Q: Which surface does this 87-residue minibinder cover on the Pseudomonas flagellar protein FliT?
The target sequence: MSALHQIAHTCHALNEALEARDWVTIGQLDLGCRALVDEALVADQEDATALKANLEALMAVYRQLIDVASDERQSLVAEMSNINQAKQATKVYHLFS
The starting binder: MRVDELIQPLFILYRGYIEIKDKYLRHLRRTENDPGISEEQREVIREQIEDLEDLLEFEREVGGGGDDAFERYLRKYKRYLEELLRQ

This is the structural model for those sequences.
């Protein structure tokens, strides 16, 4: 299977993981994506249109992942500000240890 | 969801996003000078390069704008990933 074909499959896998909010799987897929992009760019692709389309789709998925994660982080930061005056911040950090 | 659970995904994704765009931009610059492509193809590539250069510069200023704490988390996470990949 070509690197371009695997990039298209990875885009779908990232979208599925995003719908499940599976950030661990998203991180694992990201590690594989970089190697696939390197392979696709080295392979001297004759189909420049497919390379462009797949890389643009991948970058668009990354943007969506960042936007979703940023929105969720902003909501949690706002919640943390409200809780800090109730002395809950230490418990939250402790749970993450 | 906890705040710490989202910090790592954001660092990974932002770095990955910029890295992929950088790799593609370098590829486009190499392809722009390839004597085997037509002038029409070369013009398309030049437009793509210009669009990506503008976006990358804007995104680096917005996303990486000198936050030392953010940079420290990126370095720690980078080291963690390097250890993981070594195994």

A: A helical face, where the binder's first helix lies across hydrophobic target residues such as Trp23, Leu55, Met59, Tyr62 and Ile66, bordered by charged Asp30, Arg34, Asp38 and Lys52. All structures and binding outcomes here are predictions, with no experiment behind them. Each design mutates the template, the best binder so far.

Q: Binder Leu13 nestles among target Ile26, Tyr62, Leu65 and Ile66, Gln48 meets target Lys52, and Glu5 has no steady partner. Are E5Q, L13F and Q48R expected to increase affinity?

A: No, a decrease is expected, and the binder cannot be placed reliably. Phenylalanine may crowd the pocket, or arginine may repel target Lys52.

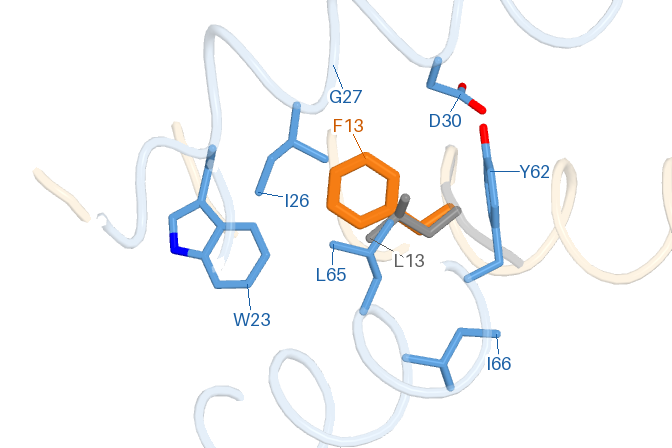
L13F near target Ile26, Tyr62, Leu65 and Ile66, with the old side chain gray, the new one orange and target residues blue. These views use one predicted model apiece and draw its polar contacts as dashes; only those that persist from model to model count as bonds in the text.

Q: Binder Arg2 grazes target Leu76, Leu6 touches target Trp23, Glu72 and Arg73, and Glu19 forms a salt bridge with target Arg34. Tighter or looser after R2H, L6Y and E19R?

A: Predicted looser, with no dependable placement. Reversing the charge opposite target Arg34 is a plausible cause, though not isolated.

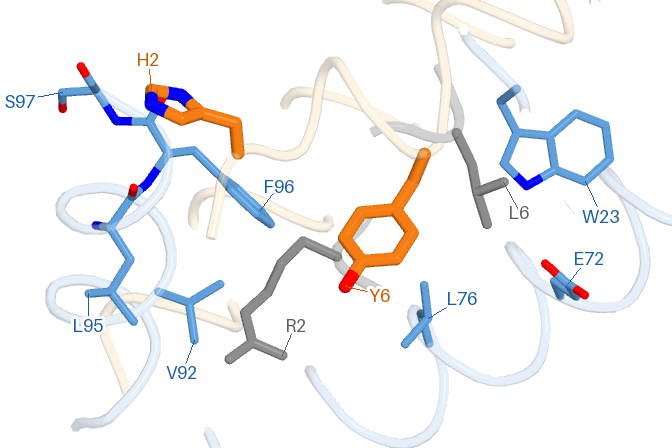
L6Y and R2H, laid onto the template's pose, near target Trp23, Glu72 and Leu76.

Q: Binder Asp4 and Leu85 have no lasting target contact. What is the call on D4H and L85Q: keep, cut, or indifferent?

A: Indifferent; predicted binding is about flat. Neither replacement finds a partner, which probably explains it. The template stays.

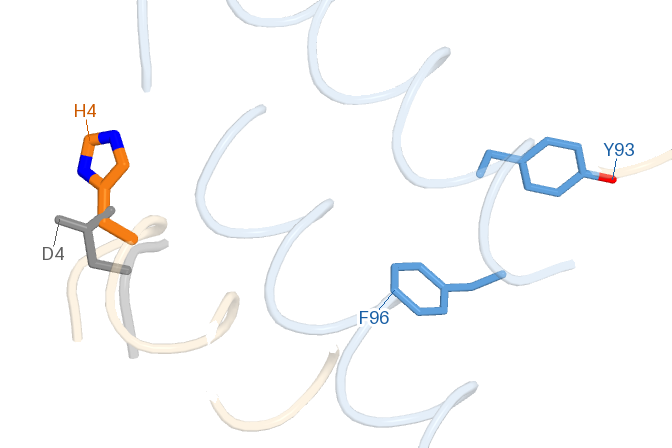
D4H with target Tyr93 and Phe96.

Q: Binder Leu13 fills its hydrophobic pocket, while Lys23 touches target Val37 and pairs with target Asp38. Would L13Q and K23D cost the binder grip?

A: Yes, its modelled grip loosens and its position becomes uncertain. A polar amide in a greasy pocket and an acid facing target Asp38 could each be responsible.

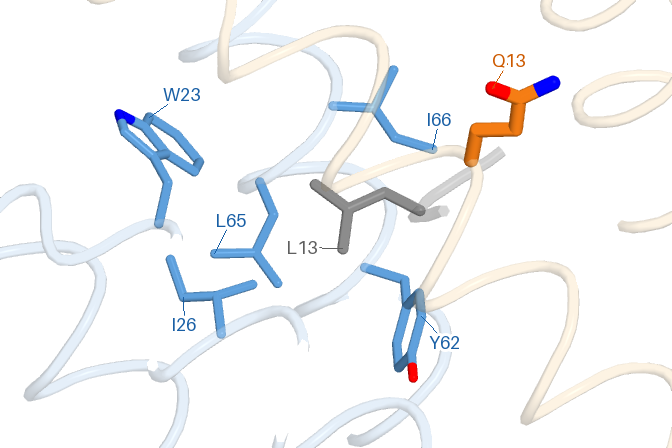
L13Q, laid onto the template's pose, near target Ile26, Tyr62, Leu65 and Ile66.

Q: Binder Leu10 touches target Ala69, Ser70 and Arg73; Tyr17 covers target Met59, Tyr62, Arg63 and Ile66; Ile20 meets target Val37, Leu58, Met59 and Tyr62. How do L10Y, Y17A and I20E alter recognition?

A: Predicted recognition worsens, and no trustworthy arrangement emerges. Adding bulk, removing a ring and burying a charge probably disrupt the hydrophobic center together.

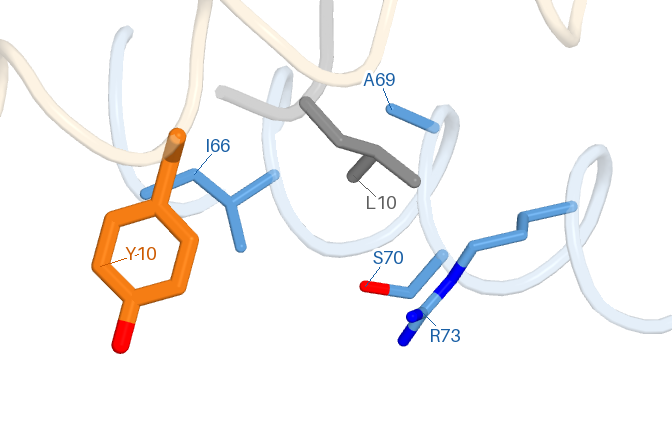
L10Y near target Ile66, Ala69, Ser70 and Arg73.

Q: Binder Met1 rests on target Trp23, and Ile12 on target Asp30. Are M1S and I12Q neutral for binding?

A: No, they are predicted to be beneficial, and this becomes the template. The binder shifts and Ser1 lets go, while Gln12 hydrogen-bonds to target Asp30 and Gly27's backbone, with a backbone-mediated bond to Arg34 too. An amide likely suits this polar rim better than isoleucine, though M1S may contribute.

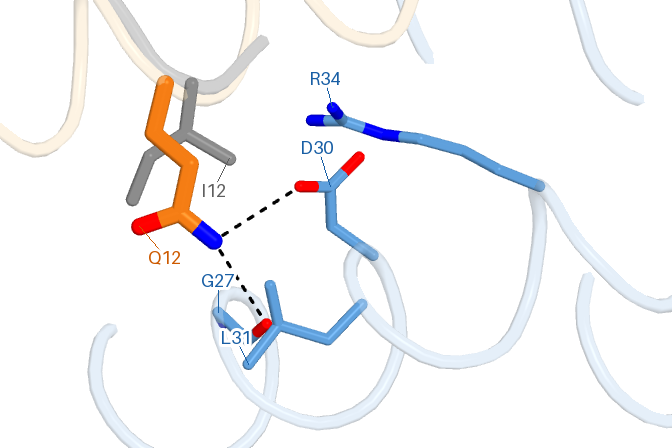
I12Q with target Gly27, Asp30, Leu31 and Arg34.

Q: Binder Ile7 only brushes target Arg73, and Tyr80 has no steady partner. Are I7Y and Y80L expected to increase affinity?

A: Yes, a large increase is expected, and both enter the template. Tyr7 now lies against target Arg73, and Leu80 lightly touches target Val77. An aromatic ring is a good partner for arginine's flat, charged end, which may explain part of the gain.

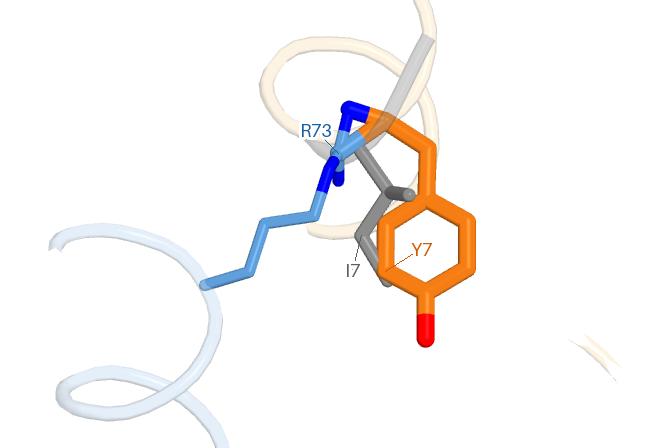
I7Y with target Arg73.

Q: Binder Pro9 touches target Trp23, His27 meets target Leu41 and Leu51, and Tyr17 covers its patch, hydrogen-bonding to target Arg63. Tighter or looser after P9E, Y17E and H27L?

A: Much looser, by prediction. The binder shifts: Glu9 keeps target Trp23 and Leu27 meets Leu51 and Lys52, but Glu17 loses target Met59 and Arg63. A carboxylate probably replaces the ring poorly on this hydrophobic patch.

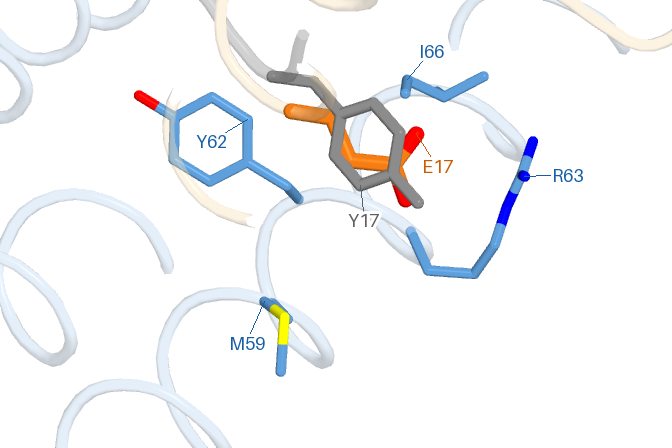
Y17E near target Met59, Tyr62, Arg63 and Ile66.

Q: Binder Val3 is now unengaged, Gln48 touches target Lys52, and Tyr77 hydrogen-bonds to target Gln74 and touches Val77. Keep, cut, or indifferent on V3A, Q48D and Y77N?

A: Keep; predicted binding improves, and all three join the template. Asp48 forms a salt bridge with target Lys52, a plausible source of the gain. Ala3 stays free and Asn77 only skims target Val77, while binder Leu81 and Leu85 reach target Val77 and Met80, respectively.

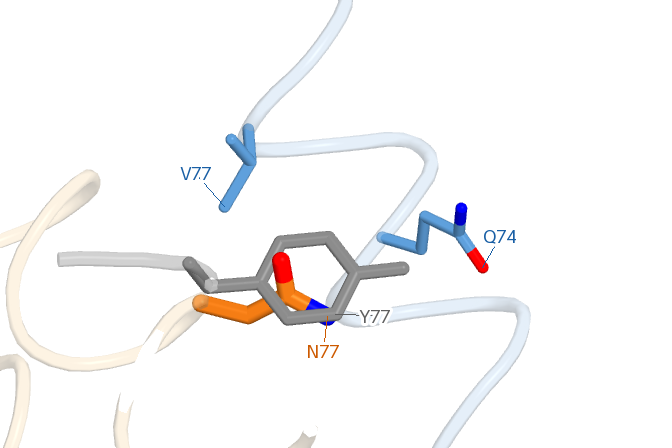
Y77N near target Gln74 and Val77.

Q: Binder Leu6 has a backbone hydrogen bond with target Arg73, Phe70 touches target Ile66, and Leu84 meets target Met80, Ser81 and Asn84. Would L6G, F70L and L84M cost grip?

A: Yes, the modelled grip loosens greatly. The binder moves, Gly6 and Met84 lose contact, and Leu70 meets target Arg73 instead. Glycine may weaken the first helix while the other mutations unseat the fourth.

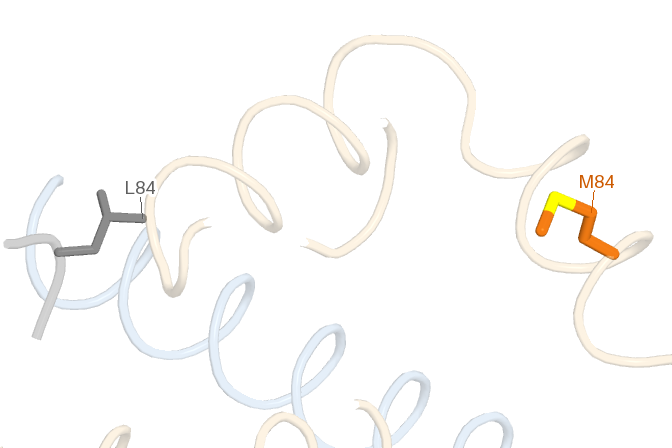
L84M, with the old binder laid onto the new pose and no target residue close enough to draw.

Q: Binder Tyr17 sits against target Met59, Tyr62 and Ile66, and His27 against target Leu41 and Leu51. How do Y17L and H27Y alter recognition?

A: Predicted recognition worsens sharply. Both replacements keep their partners, so those contacts do not explain it, though binder Leu13 loses target Trp23. Perhaps leucine fills the patch less well than tyrosine.

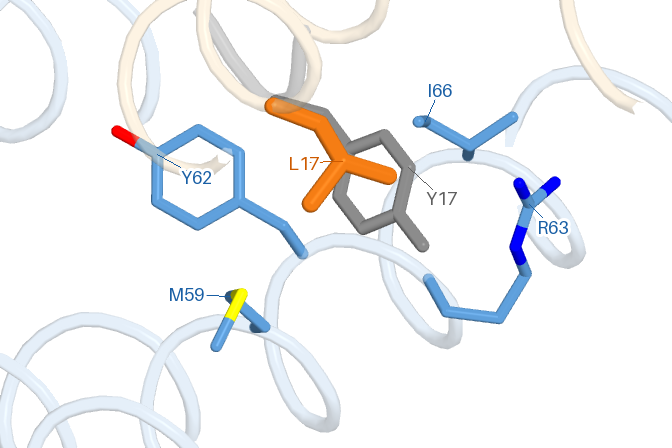
Y17L near target Met59, Tyr62, Arg63 and Ile66.

Q: Binder His27 touches target Leu41 and Leu51, Phe58 is unengaged, and Leu84 meets target Met80, Ser81 and Asn84. Are H27Y, F58Y and L84E neutral?

A: No, they are predicted to be detrimental. Tyr27 keeps its partners, Tyr58 has none, and Glu84 adds hydrogen bonding to target Asn84. A charge beside target Met80 may cost more than that repays.

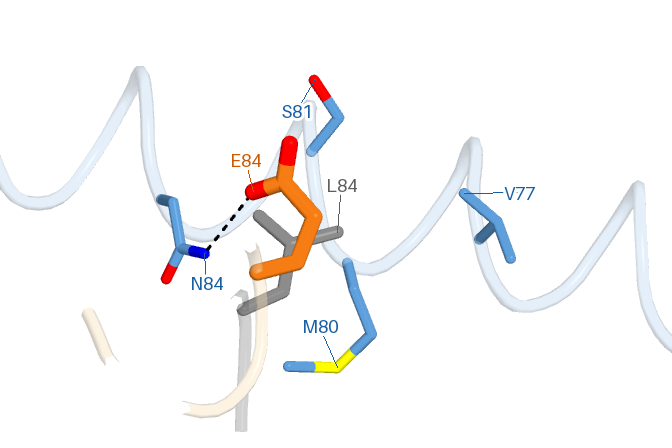
L84E with target Val77, Met80, Ser81 and Asn84.

Q: Binder Tyr17 covers its usual patch, Lys23 pairs with target Asp38, and Tyr24 touches target Leu55. Are Y17H, K23L and Y24G expected to increase affinity?

A: No, a large decrease is expected. His17 loses target Met59, Leu23 touches target Val37 and Asp38 without a salt bridge, and Gly24 leaves target Leu55, just grazing Leu41. These losses likely add up.

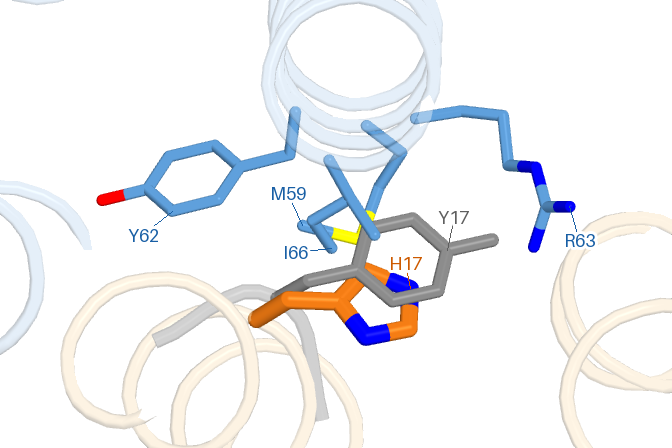
Y17H near target Met59, Tyr62, Arg63 and Ile66.

Q: Binder His27 meets target Leu41 and Leu51, and Thr31 has no regular partner. Tighter or looser after H27Y and T31R?

A: Neither, really, as predicted, so the template stays. Tyr27 holds the same leucines and Arg31 skims target Ala48. H27Y thus looks tolerated, which suggests that its companion mutations, notably Y17L, caused the earlier declines.

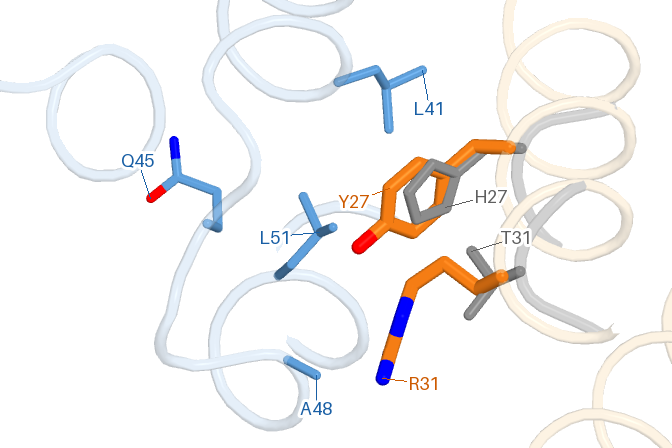
H27Y and T31R near target Leu41, Gln45, Ala48 and Leu51.

Q: Binder Lys21 touches target Met59, Tyr73 hydrogen-bonds to target Gln74, and Leu84 meets target Met80, Ser81 and Asn84. Keep, cut, or indifferent on K21I, Y73S and L84V?

A: Indifferent; computed binding is roughly level, and the template stands. Ile21 retains target Met59, Ser73 loses its bond, and Val84 keeps target Met80 and Ser81. The bond to target Gln74 appears dispensable, and valine seems an adequate substitute.

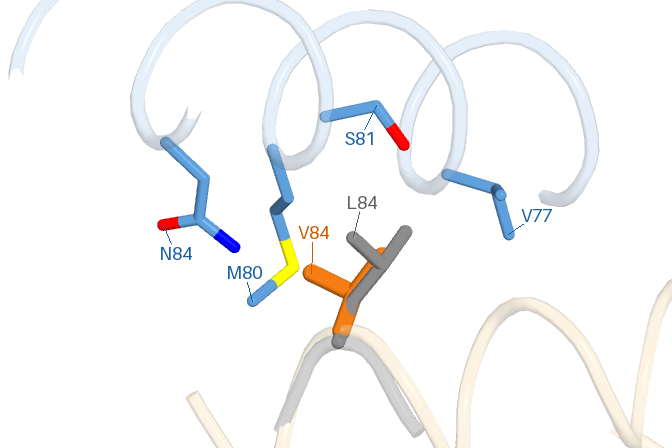
L84V near target Val77, Met80, Ser81 and Asn84.

Q: Binder Leu6 has its backbone bond with target Arg73, Leu10 touches target Ile66, Ala69 and Ser70, and Leu84 lies by target Met80, Ser81 and Asn84. Would L6I, L10Q and L84F cost grip?

A: Yes, the predicted grip loosens. Ile6 trades its bond for contact with target Arg73, Leu76 and Met80, Gln10 hydrogen-bonds to target Ile66's backbone, and Phe84 loses target Met80. The new contacts may not make up for poorer hydrophobic fit at binder positions 10 and 84.

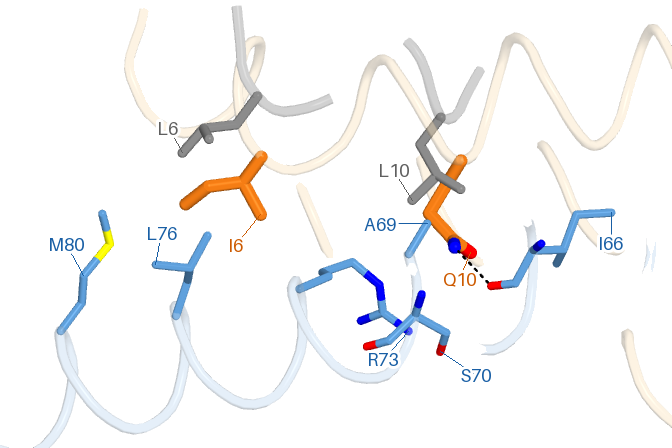
L10Q and L6I near target Ile66, Ala69, Ser70, Arg73, Leu76 and Met80.

Q: Binder Leu13 sits among target Trp23, Ile26, Tyr62 and Leu65, and Tyr17 against target Met59, Tyr62 and Ile66. How do L13K and Y17F alter recognition?

A: Predicted recognition worsens greatly, leaving no reliable placement. Burying lysine's charge is the likelier cause, although the lost tyrosine hydroxyl could also matter.

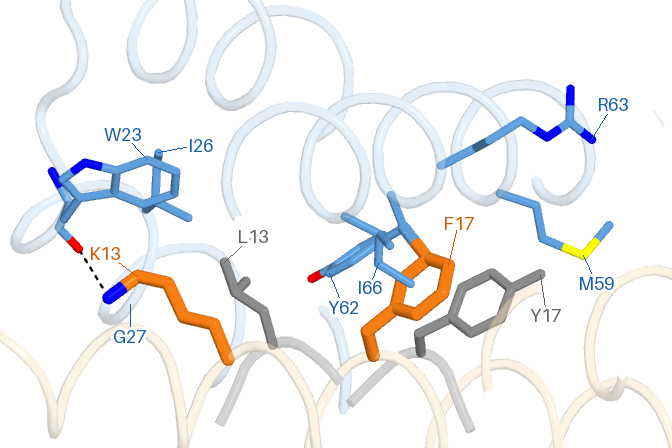
L13K and Y17F near target Trp23, Ile26, Met59, Tyr62 and Ile66.

Q: Which design is best overall?

A: The template carrying M1S, V3A, I7Y, I12Q, Q48D, Y77N and Y80L, predicted to bind far better than the start, with a confidently modelled interface.
Its sequence: SRADELYQPLFQLYRGYIEIKDKYLRHLRRTENDPGISEEQREVIREDIEDLEDLLEFEREVGGGGDDAFERYLRKNKRLLEELLRQ

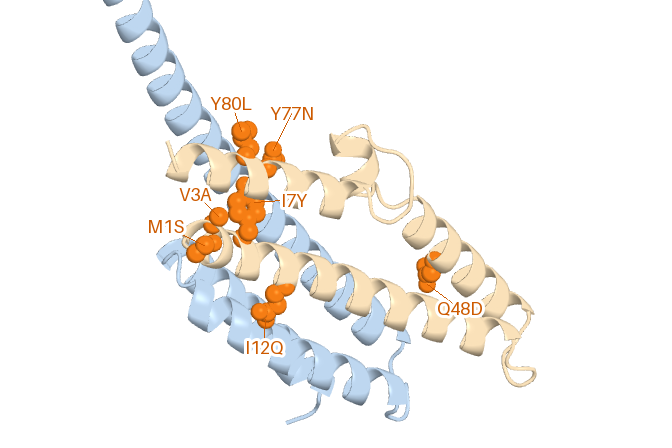
The final complex, with the target pale blue, the binder pale orange and side chains that differ from the start as orange spheres.

Q: What does this target want from a binder?

A: The predictions favor a hydrophobic stripe of binder Leu10, Leu13, Tyr17, Ile20 and Tyr24, running from target Ala69 across Tyr62 to Leu55. Around it they favor binder Tyr7 against target Arg73, Gln12 by target Asp30, and complementary charges: binder Glu19, Lys23 and Asp48 opposite target Arg34, Asp38 and Lys52. On the binder's fourth helix, leucines suit target Val77 and Met80, with valine tolerated at position 84.

They disfavor polar or charged side chains in the stripe, like charges facing each other, and glycine at contacting helical positions. Every design replacing binder Leu13 or Tyr17 fares worse, while positions 21, 27 and 73 look more forgiving. Because mutations always come in groups, these single-residue preferences remain inferences.